The binder covered a surface of U-scoloptoxin(16)-Er10a, from Ethmostigmus rubripes, made up of the target's C-terminal strand, a neighbouring loop rich in hydrophobic residues, and its N-terminal tip. All structures and binding effects described here came from computation, not measurement.

Target sequence: GERQYKTESRNGKCVGEDDQLHAPTEVWYNDNDCSEHTCVNDDTGYYEIIRRCTLIAYPDECHMINGTGPRYPQCCCKVTCELD

Starting binder: GGKERKTFSTIAADEGEEIFNEMYAALEKESKKSKDKKKMEKIMNEYLELLKKVSTSEEEFQNYKSFSEVILKILLR

A model of the two together, with the target as the first chain:
């Protein structure tokens, strides 16, 4: 999922969720929770866009398996289903 | 007999997640009332139209579509 949060700014940069300064258009990652972060700004202020893996509903014939990489989006779990 | 395995991404915008989960609930509810394939396909296709509008790429939409079709097959069993 993707969420946009109004954030503090200093010196024309976002104060990110990681408490560091990031310039507009900068993209950074938190590999501990598999998220992608982006600083954006417009006439109303500075915002952090956070993209995370989604939580989707599925039947019992399906289950989650680990992702194939260490960084978003490859670190997101996949849903695999078995059909007879 | 052999098993078929299908794997689907969990990467989607929040709006698509909500629509997809609503679709699943609607299909599950209908499958408990009846296993009317045409009615359930109509429900699925109505939600897929919404998912197409909110998908950011053709690949994202095809992931939703493929997953929805597998879910429908499972629920009709």
């Amino acid at each position: 999922g993707e969420r946009q949060y109004k954030t503090e700014s200093r010196n024309g940069k976002c104060v990110g969720e990681d408490d560091q300064l990031h310039a507009p258009t900068e993209v950074w990652y938190n590999d501990n929770d598999c998220s992608e972060h982006t600083c954006v700004n417009d006439d109303t202020g500075y915002y952090e866009i956070i993209r995370r893996c989604t939580l989707i509903a599925y039947p019992d014939e399906c289950h989650m398996i680990n992702g194939t990489g260490p960084r978003y989006p490859q670190c997101c779990c996949k849903v695999t289903c078995e059909l007879d | 007999g052999g098993k078929e395995r299908k794997t689907f991404s969990t990467i989607a915008a929040d709006e698509g997640e909500e629509i997809f989960n609503e679709m699943y609930a609607a299909l599950e509810k209908e499958s408990k009332k009846s296993k009317d394939k045409k009615k359930m396909e109509k429900i699925m296709n109505e939600y897929l139209e919404l998912l197409k509008k909110v998908s950011t790429s053709e690949e994202e939409f095809q992931n939703y579509k493929s997953f929805s079709e597998v879910i429908l097959k499972i629920l009709l069993r």

Below, target residues are labelled as such, and all others belong to the binder. The binder's strand paired with the target's V79, C81 and L83 through backbone hydrogen bonds. The loop after it ran past target T54 and C77, while the first and third helices covered target I56 to P59. Each candidate was made from, and compared with, the best design so far, called the baseline.

## Candidate 1

The mutations were E to F at position 4, K to Q at position 6 and I to P at position 11. This variant showed essentially unchanged predicted binding and was set aside. The pose shifted: strand positions 4 and 6 gave up their pairing with target L83 and C81, F4 settled against target Y58, and Q6 paired with target I56. In the loop, P11 met target Y72. The new contacts may simply have offset those lost.

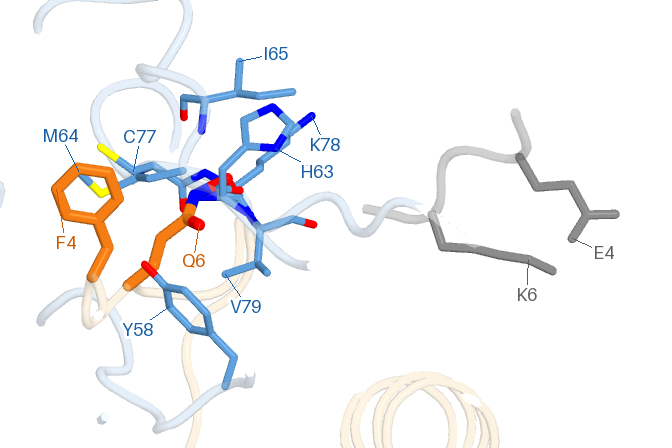
K to Q at position 6 and E to F at position 4, with the old binder overlaid on the new pose, old side chains gray, new ones orange, and target residues including Y58, M64 and V79 blue. Here and below, any dashes link polar atoms that lie close in one sampled model; the discussion ignores those that don't recur across predictions.

## Candidate 2

A to N at position 13 was combined with D to Y at position 14 and Y to V at position 24. Predicted affinity went down. In the first helix, Y14 lacked the aspartate's salt bridge to target R3, and the shorter V24 reached target A57 but no longer Y58 or P59. Loop position 13 stayed marginal. Either helix mutation could have caused the drop.

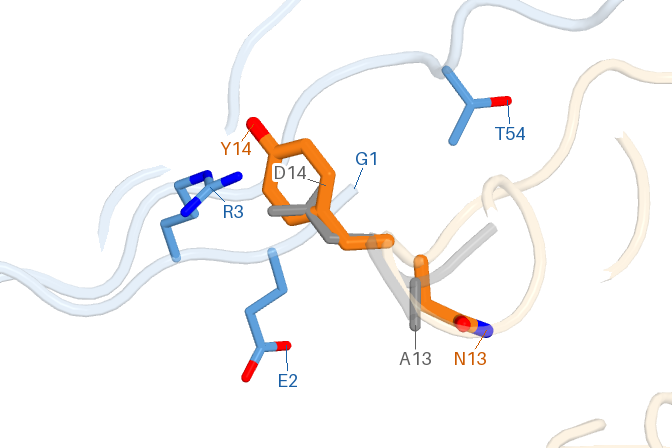
D to Y at position 14 and A to N at position 13, near target G1, E2, R3 and T54.

## Candidate 3

With T to Q at position 10, predicted affinity decreased slightly relative to the baseline. The longer side chain reached target I56 and V79, but its loop neighbours lost their hold: I11 left target P73 and C76, and A12 lost its backbone bond to target G1. Those losses may have outweighed the gains.

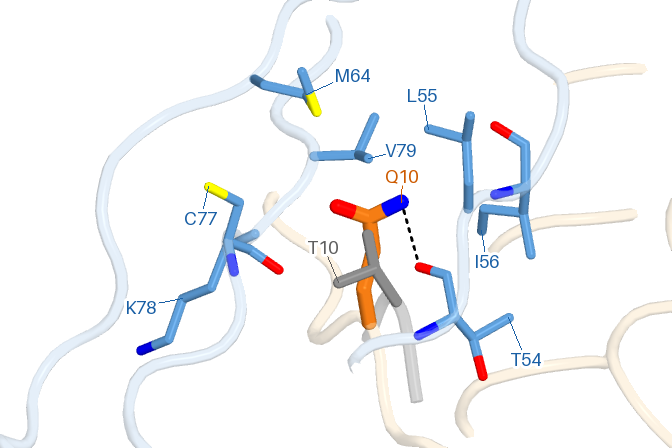
T to Q at position 10, among target T54, I56, C77 and V79.

## Candidate 4

The variant with Y to D at position 24 showed poorer predicted binding. The tyrosine had lain against target A57, Y58 and P59. No reliable pose emerged for the mutant, so its contacts were unknown, but a short, charged side chain was probably a poor substitute for a ring on this hydrophobic patch.

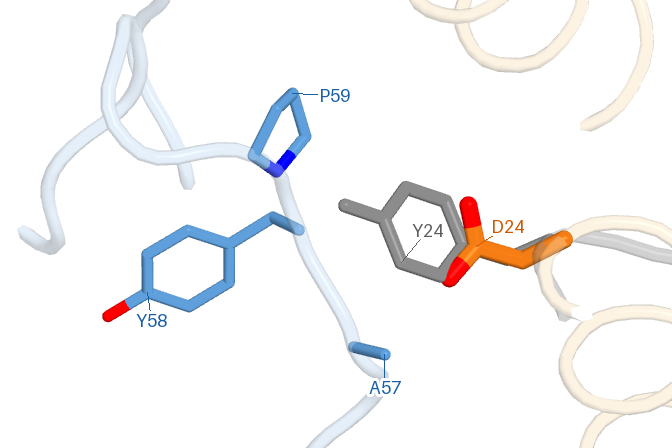
Y to D at position 24, with target A57, Y58 and P59.

## Candidate 5

For I to P at position 11 alone, predicted affinity stayed flat. Proline touched target Y72 in place of target P73 and C76, while neighbouring T10 lost hydrogen bonds to target T54 and C77. The loop's contacts were rearranged without evident benefit.

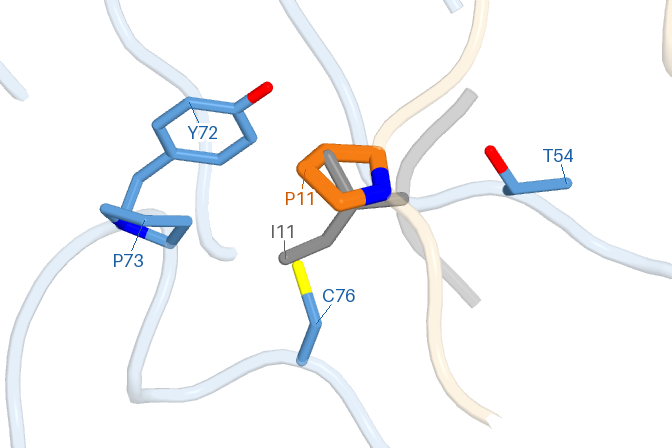
I to P at position 11, beside target Y72, P73 and C76.

## Candidate 6

With R to K at position 77, the binder's last residue, predicted affinity roughly matched the baseline. Arginine had only grazed target E61 and D84, whereas lysine formed a salt bridge with the latter. Ion pairs between chain ends often add little, since they compete with water and restrict motion. The starting design remained the baseline.

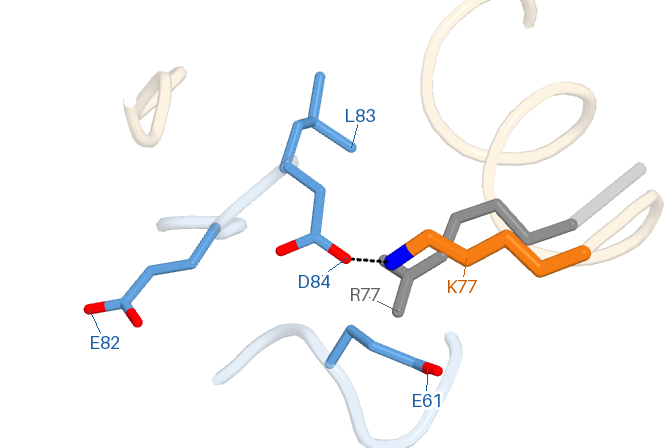
R to K at position 77, near target E61 and D84.

## Candidate 7

This variant joined I to P at position 11, A to T at position 13 and A to E at position 26. It showed far better predicted binding and became the baseline. Position 11 left target P73 and C76 to rest against target I56 and make a backbone hydrogen bond to target T54, which T10 released. N21 also gained contact with target I56. T13 remained at the fringe, and E26 in the first helix made no lasting target contact.

Proline restricts the backbone and may have helped hold the loop in this arrangement. Yet it had been neutral alone, so the gain apparently required at least one of its companions, whose contacts did not reveal why.

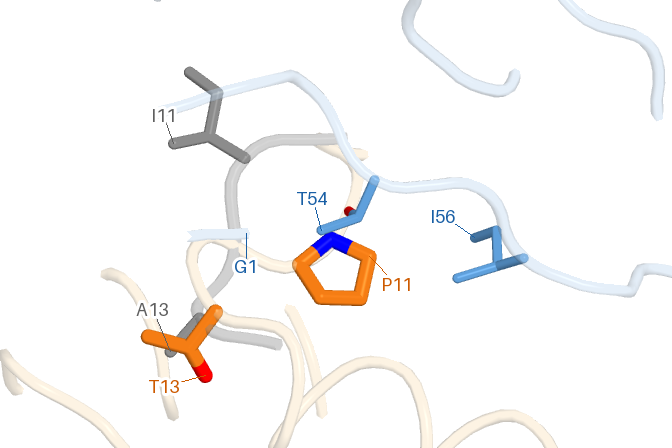
I to P at position 11 and A to T at position 13, near target G1, T54 and I56, with the old binder overlaid on the new pose.

## Candidate 8

The mutations were K to Y at position 6, T to Q at position 10, A to P at position 12 and R to K at position 77. Predicted affinity was flat, and none was kept. Y6 preserved the strand pairing, and Q10 bonded to the backbone of target I56 rather than target C77. P12 had no stable contact, and K77 lacked the salt bridge that arginine made with target D84 in this baseline.

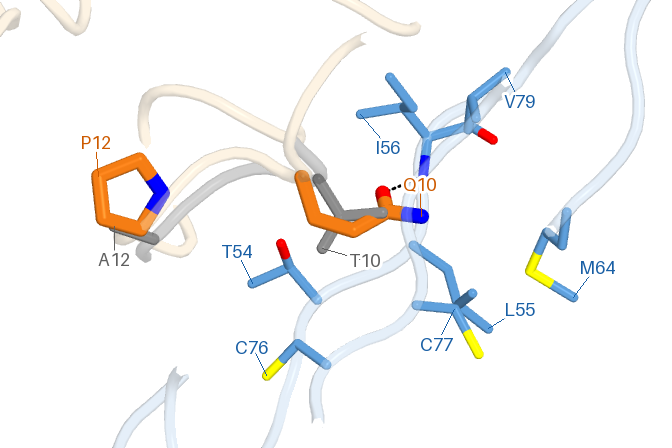
T to Q at position 10 and A to P at position 12, with target T54, I56 and C77.

## Candidate 9

K to Y at position 6 came with E to K at position 49 and L to E at position 50. Modelled affinity was about equal to the baseline's. Like lysine, Y6 paired with target C81 and leaned on target L83. The other two positions, in the second helix, had no persistent target contact before or after.

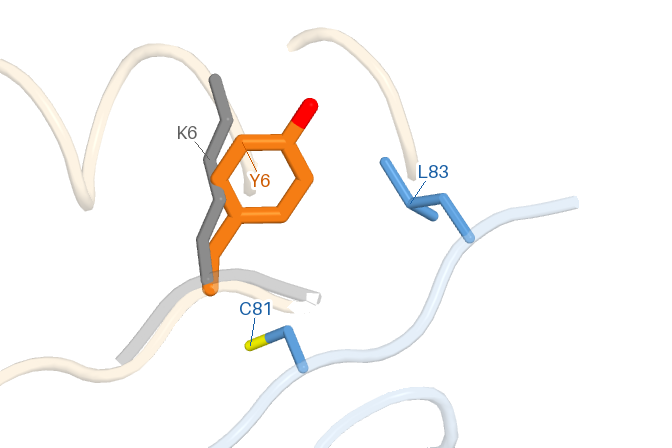
K to Y at position 6, beside target C81 and L83.

## Candidate 10

On its own, K to Y at position 6 showed no real change in predicted binding and was not retained. The contacts with target C81 and L83 again persisted. Strand pairing uses main-chain atoms, which probably explained why such different side chains served equally well.

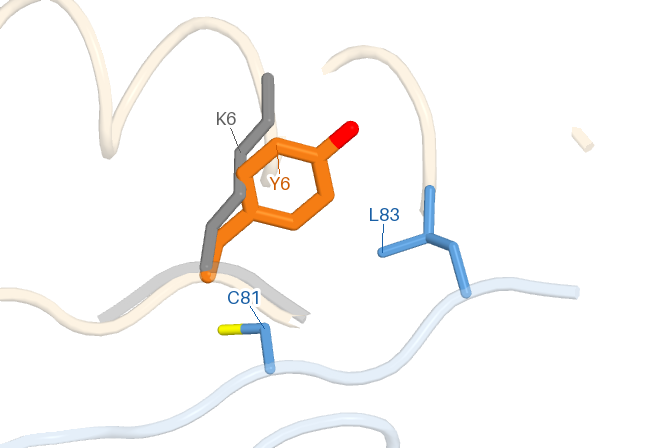
K to Y at position 6, with target C81 and L83.

## Candidate 11

R to K at position 77, tried alone on the current baseline, left computed affinity level. Both residues formed a salt bridge with target D84, suggesting that either positive side chain could do the job. Arginine stayed in the baseline.

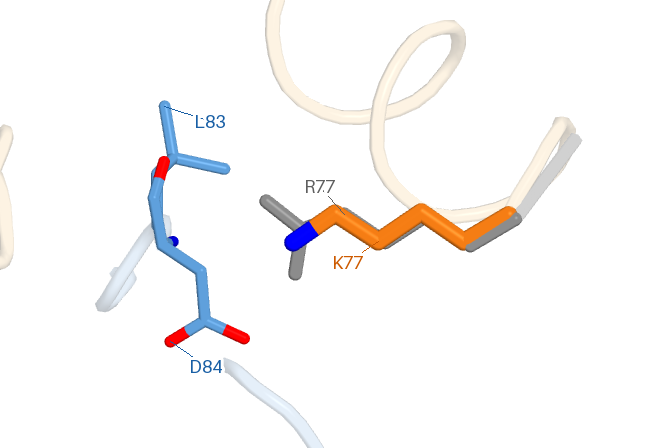
R to K at position 77, next to target L83 and D84.

## Candidate 12

This candidate carried T to Q at position 10, A to P at position 12, Y to L at position 64 and R to K at position 77. Predicted affinity increased slightly relative to the baseline, and all four were carried forward. Q10 kept threonine's contacts, added a hydrogen bond to the backbone of target I56 and reached target V79. P12 made a backbone bond to target G1, and K77 maintained the salt bridge. Position 64, in the third helix, had no regular target contact with either residue.

Three of these mutations had appeared in the neutral candidate 8, so the small gain seemed to depend on context and could not be assigned to any one.

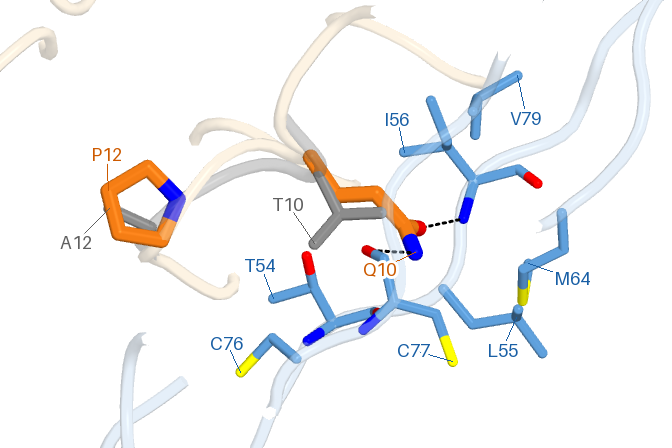
T to Q at position 10 and A to P at position 12, with target I56, C77 and V79.

## Candidate 13

The variant with R to D at position 5, Q to N at position 10 and Y to F at position 24 showed much the same predicted binding and was dropped. D5 brought a negative charge near target E82, and N10 hydrogen-bonded to the backbone of target T54 while still touching target I56. F24 retained tyrosine's contacts with target A57, Y58 and P59. Alongside the valine and aspartate results, this suggested that the ring mattered more than its hydroxyl.

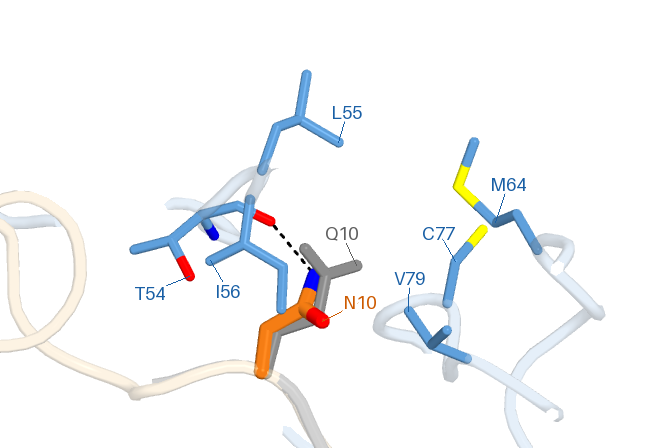
Q to N at position 10, among target T54, I56 and C77.

## Candidate 14

F to V at position 20 nudged predicted affinity up, giving a new baseline. Both side chains contacted target I56 from the first helix. Elsewhere, F8 regained target C81, F67 met target Y58, and Q10 moved from target C77 and V79 toward target T54. The smaller hydrophobic residue may have let its surroundings settle a little better.

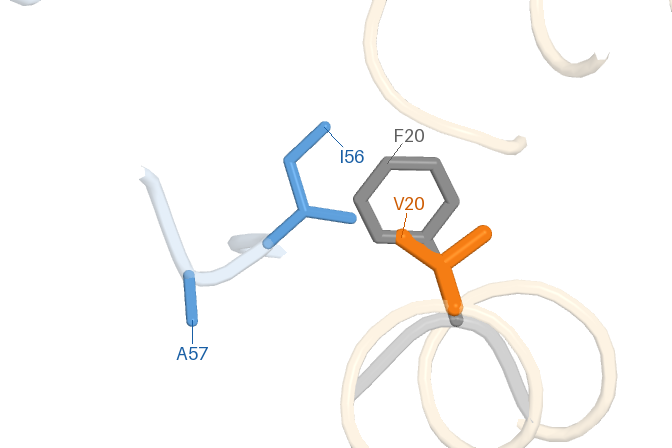
F to V at position 20, beside target I56 and A57.

## Candidate 15

The mutations were K to Y at position 6, Q to T at position 10, P to I at position 11 and T to S at position 13. Predicted affinity fell far below the baseline. T10 only brushed the target, losing glutamine's hydrogen bond to target I56, while the other mutated positions kept their contacts. F8, F67 and V70 also lost packing. Since Y6 had been neutral alone, the loop mutations were the likelier cause, perhaps through lost anchoring and added flexibility.

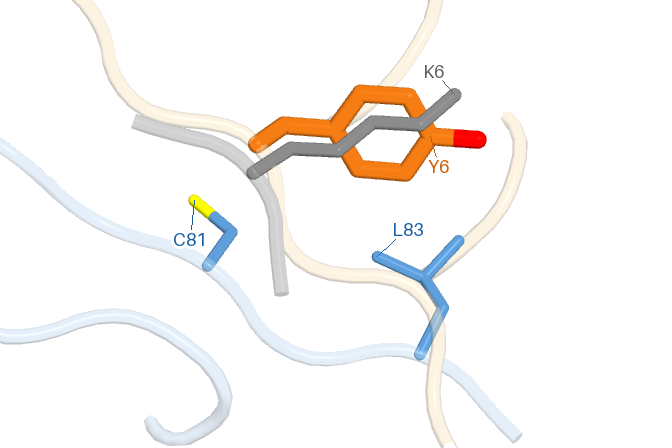
K to Y at position 6, near target C81 and L83.

## Candidate 16

The variant with Q to F at position 10 showed far poorer predicted binding. The ring lay against target I56 and V79 but could not replace glutamine's hydrogen bond to the target backbone. Strand contacts changed too, with R5 losing its salt bridge to target E82. This loop site seemed to suit a polar side chain better than a bulky aromatic one.

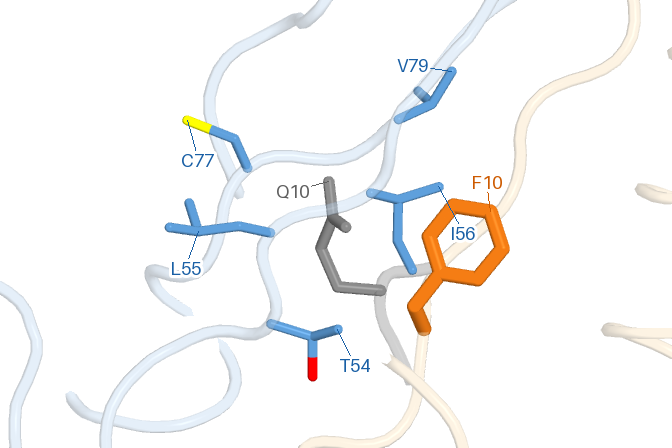
Q to F at position 10, among target T54, I56 and V79.

## Candidate 17

With E to Y at position 4, predicted affinity held steady, and the baseline stood. Tyrosine kept the backbone pairing with target L83 and added packing against target L83 and D84. However, the salt bridges from R5 to target E82 and from K77 to target D84 disappeared, possibly cancelling the benefit.

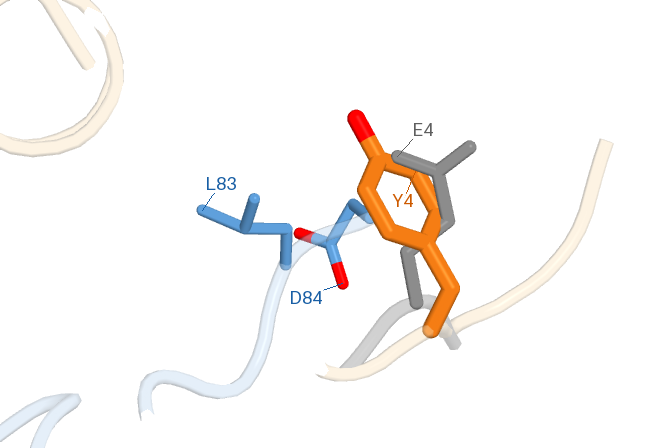
E to Y at position 4, beside target L83 and D84.

## The final design and its interface

The best design was candidate 14, with far better predicted binding than the start. It differed by carrying Q10, P11, P12, T13, V20, E26, L64 and K77.

Final binder: GGKERKTFSQPPTDEGEEIVNEMYAELEKESKKSKDKKKMEKIMNEYLELLKKVSTSEEEFQNLKSFSEVILKILLK

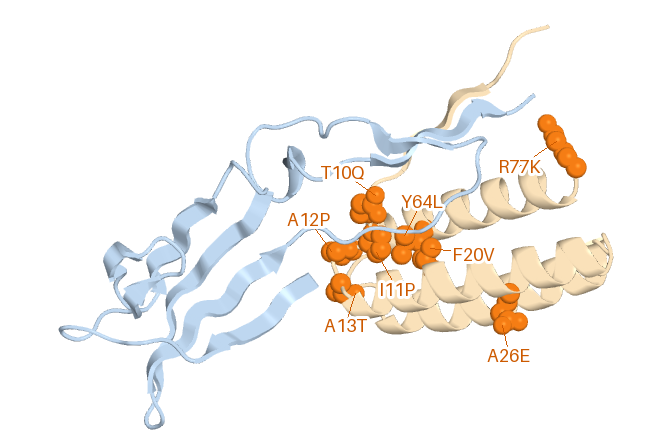
The final complex, with the target pale blue, the binder pale orange, and side chains that differ from the start as orange spheres.

The predictions favored a binder whose positions 4 to 8 paired with the target's C-terminal strand, with latitude in the side chains at 4 and 6. Over target I56 to P59, they favored a hydrophobic residue at 20, valine slightly more than phenylalanine, and an aromatic ring at 24. F67, V70, I71 and I74, which were never varied, extended this hydrophobic cover to target C81 and L83. At the edge, R5 and either lysine or arginine at 77 complemented target E82 and D84, though neither salt bridge was shown to be essential.

In the loop facing target T54 and I56, the predictions favored an amide side chain at 10 able to hydrogen-bond to the target backbone, together with P11, P12 and T13. That preference applied to the combination, with E26 and L64 also present, since neither Q10 nor P11 helped the starting design alone. The changes to avoid, by these predictions, were phenylalanine at 10, aspartate at 24, replacing Q10, P11 and T13 together, and giving up both the acid at 14 and the ring at 24.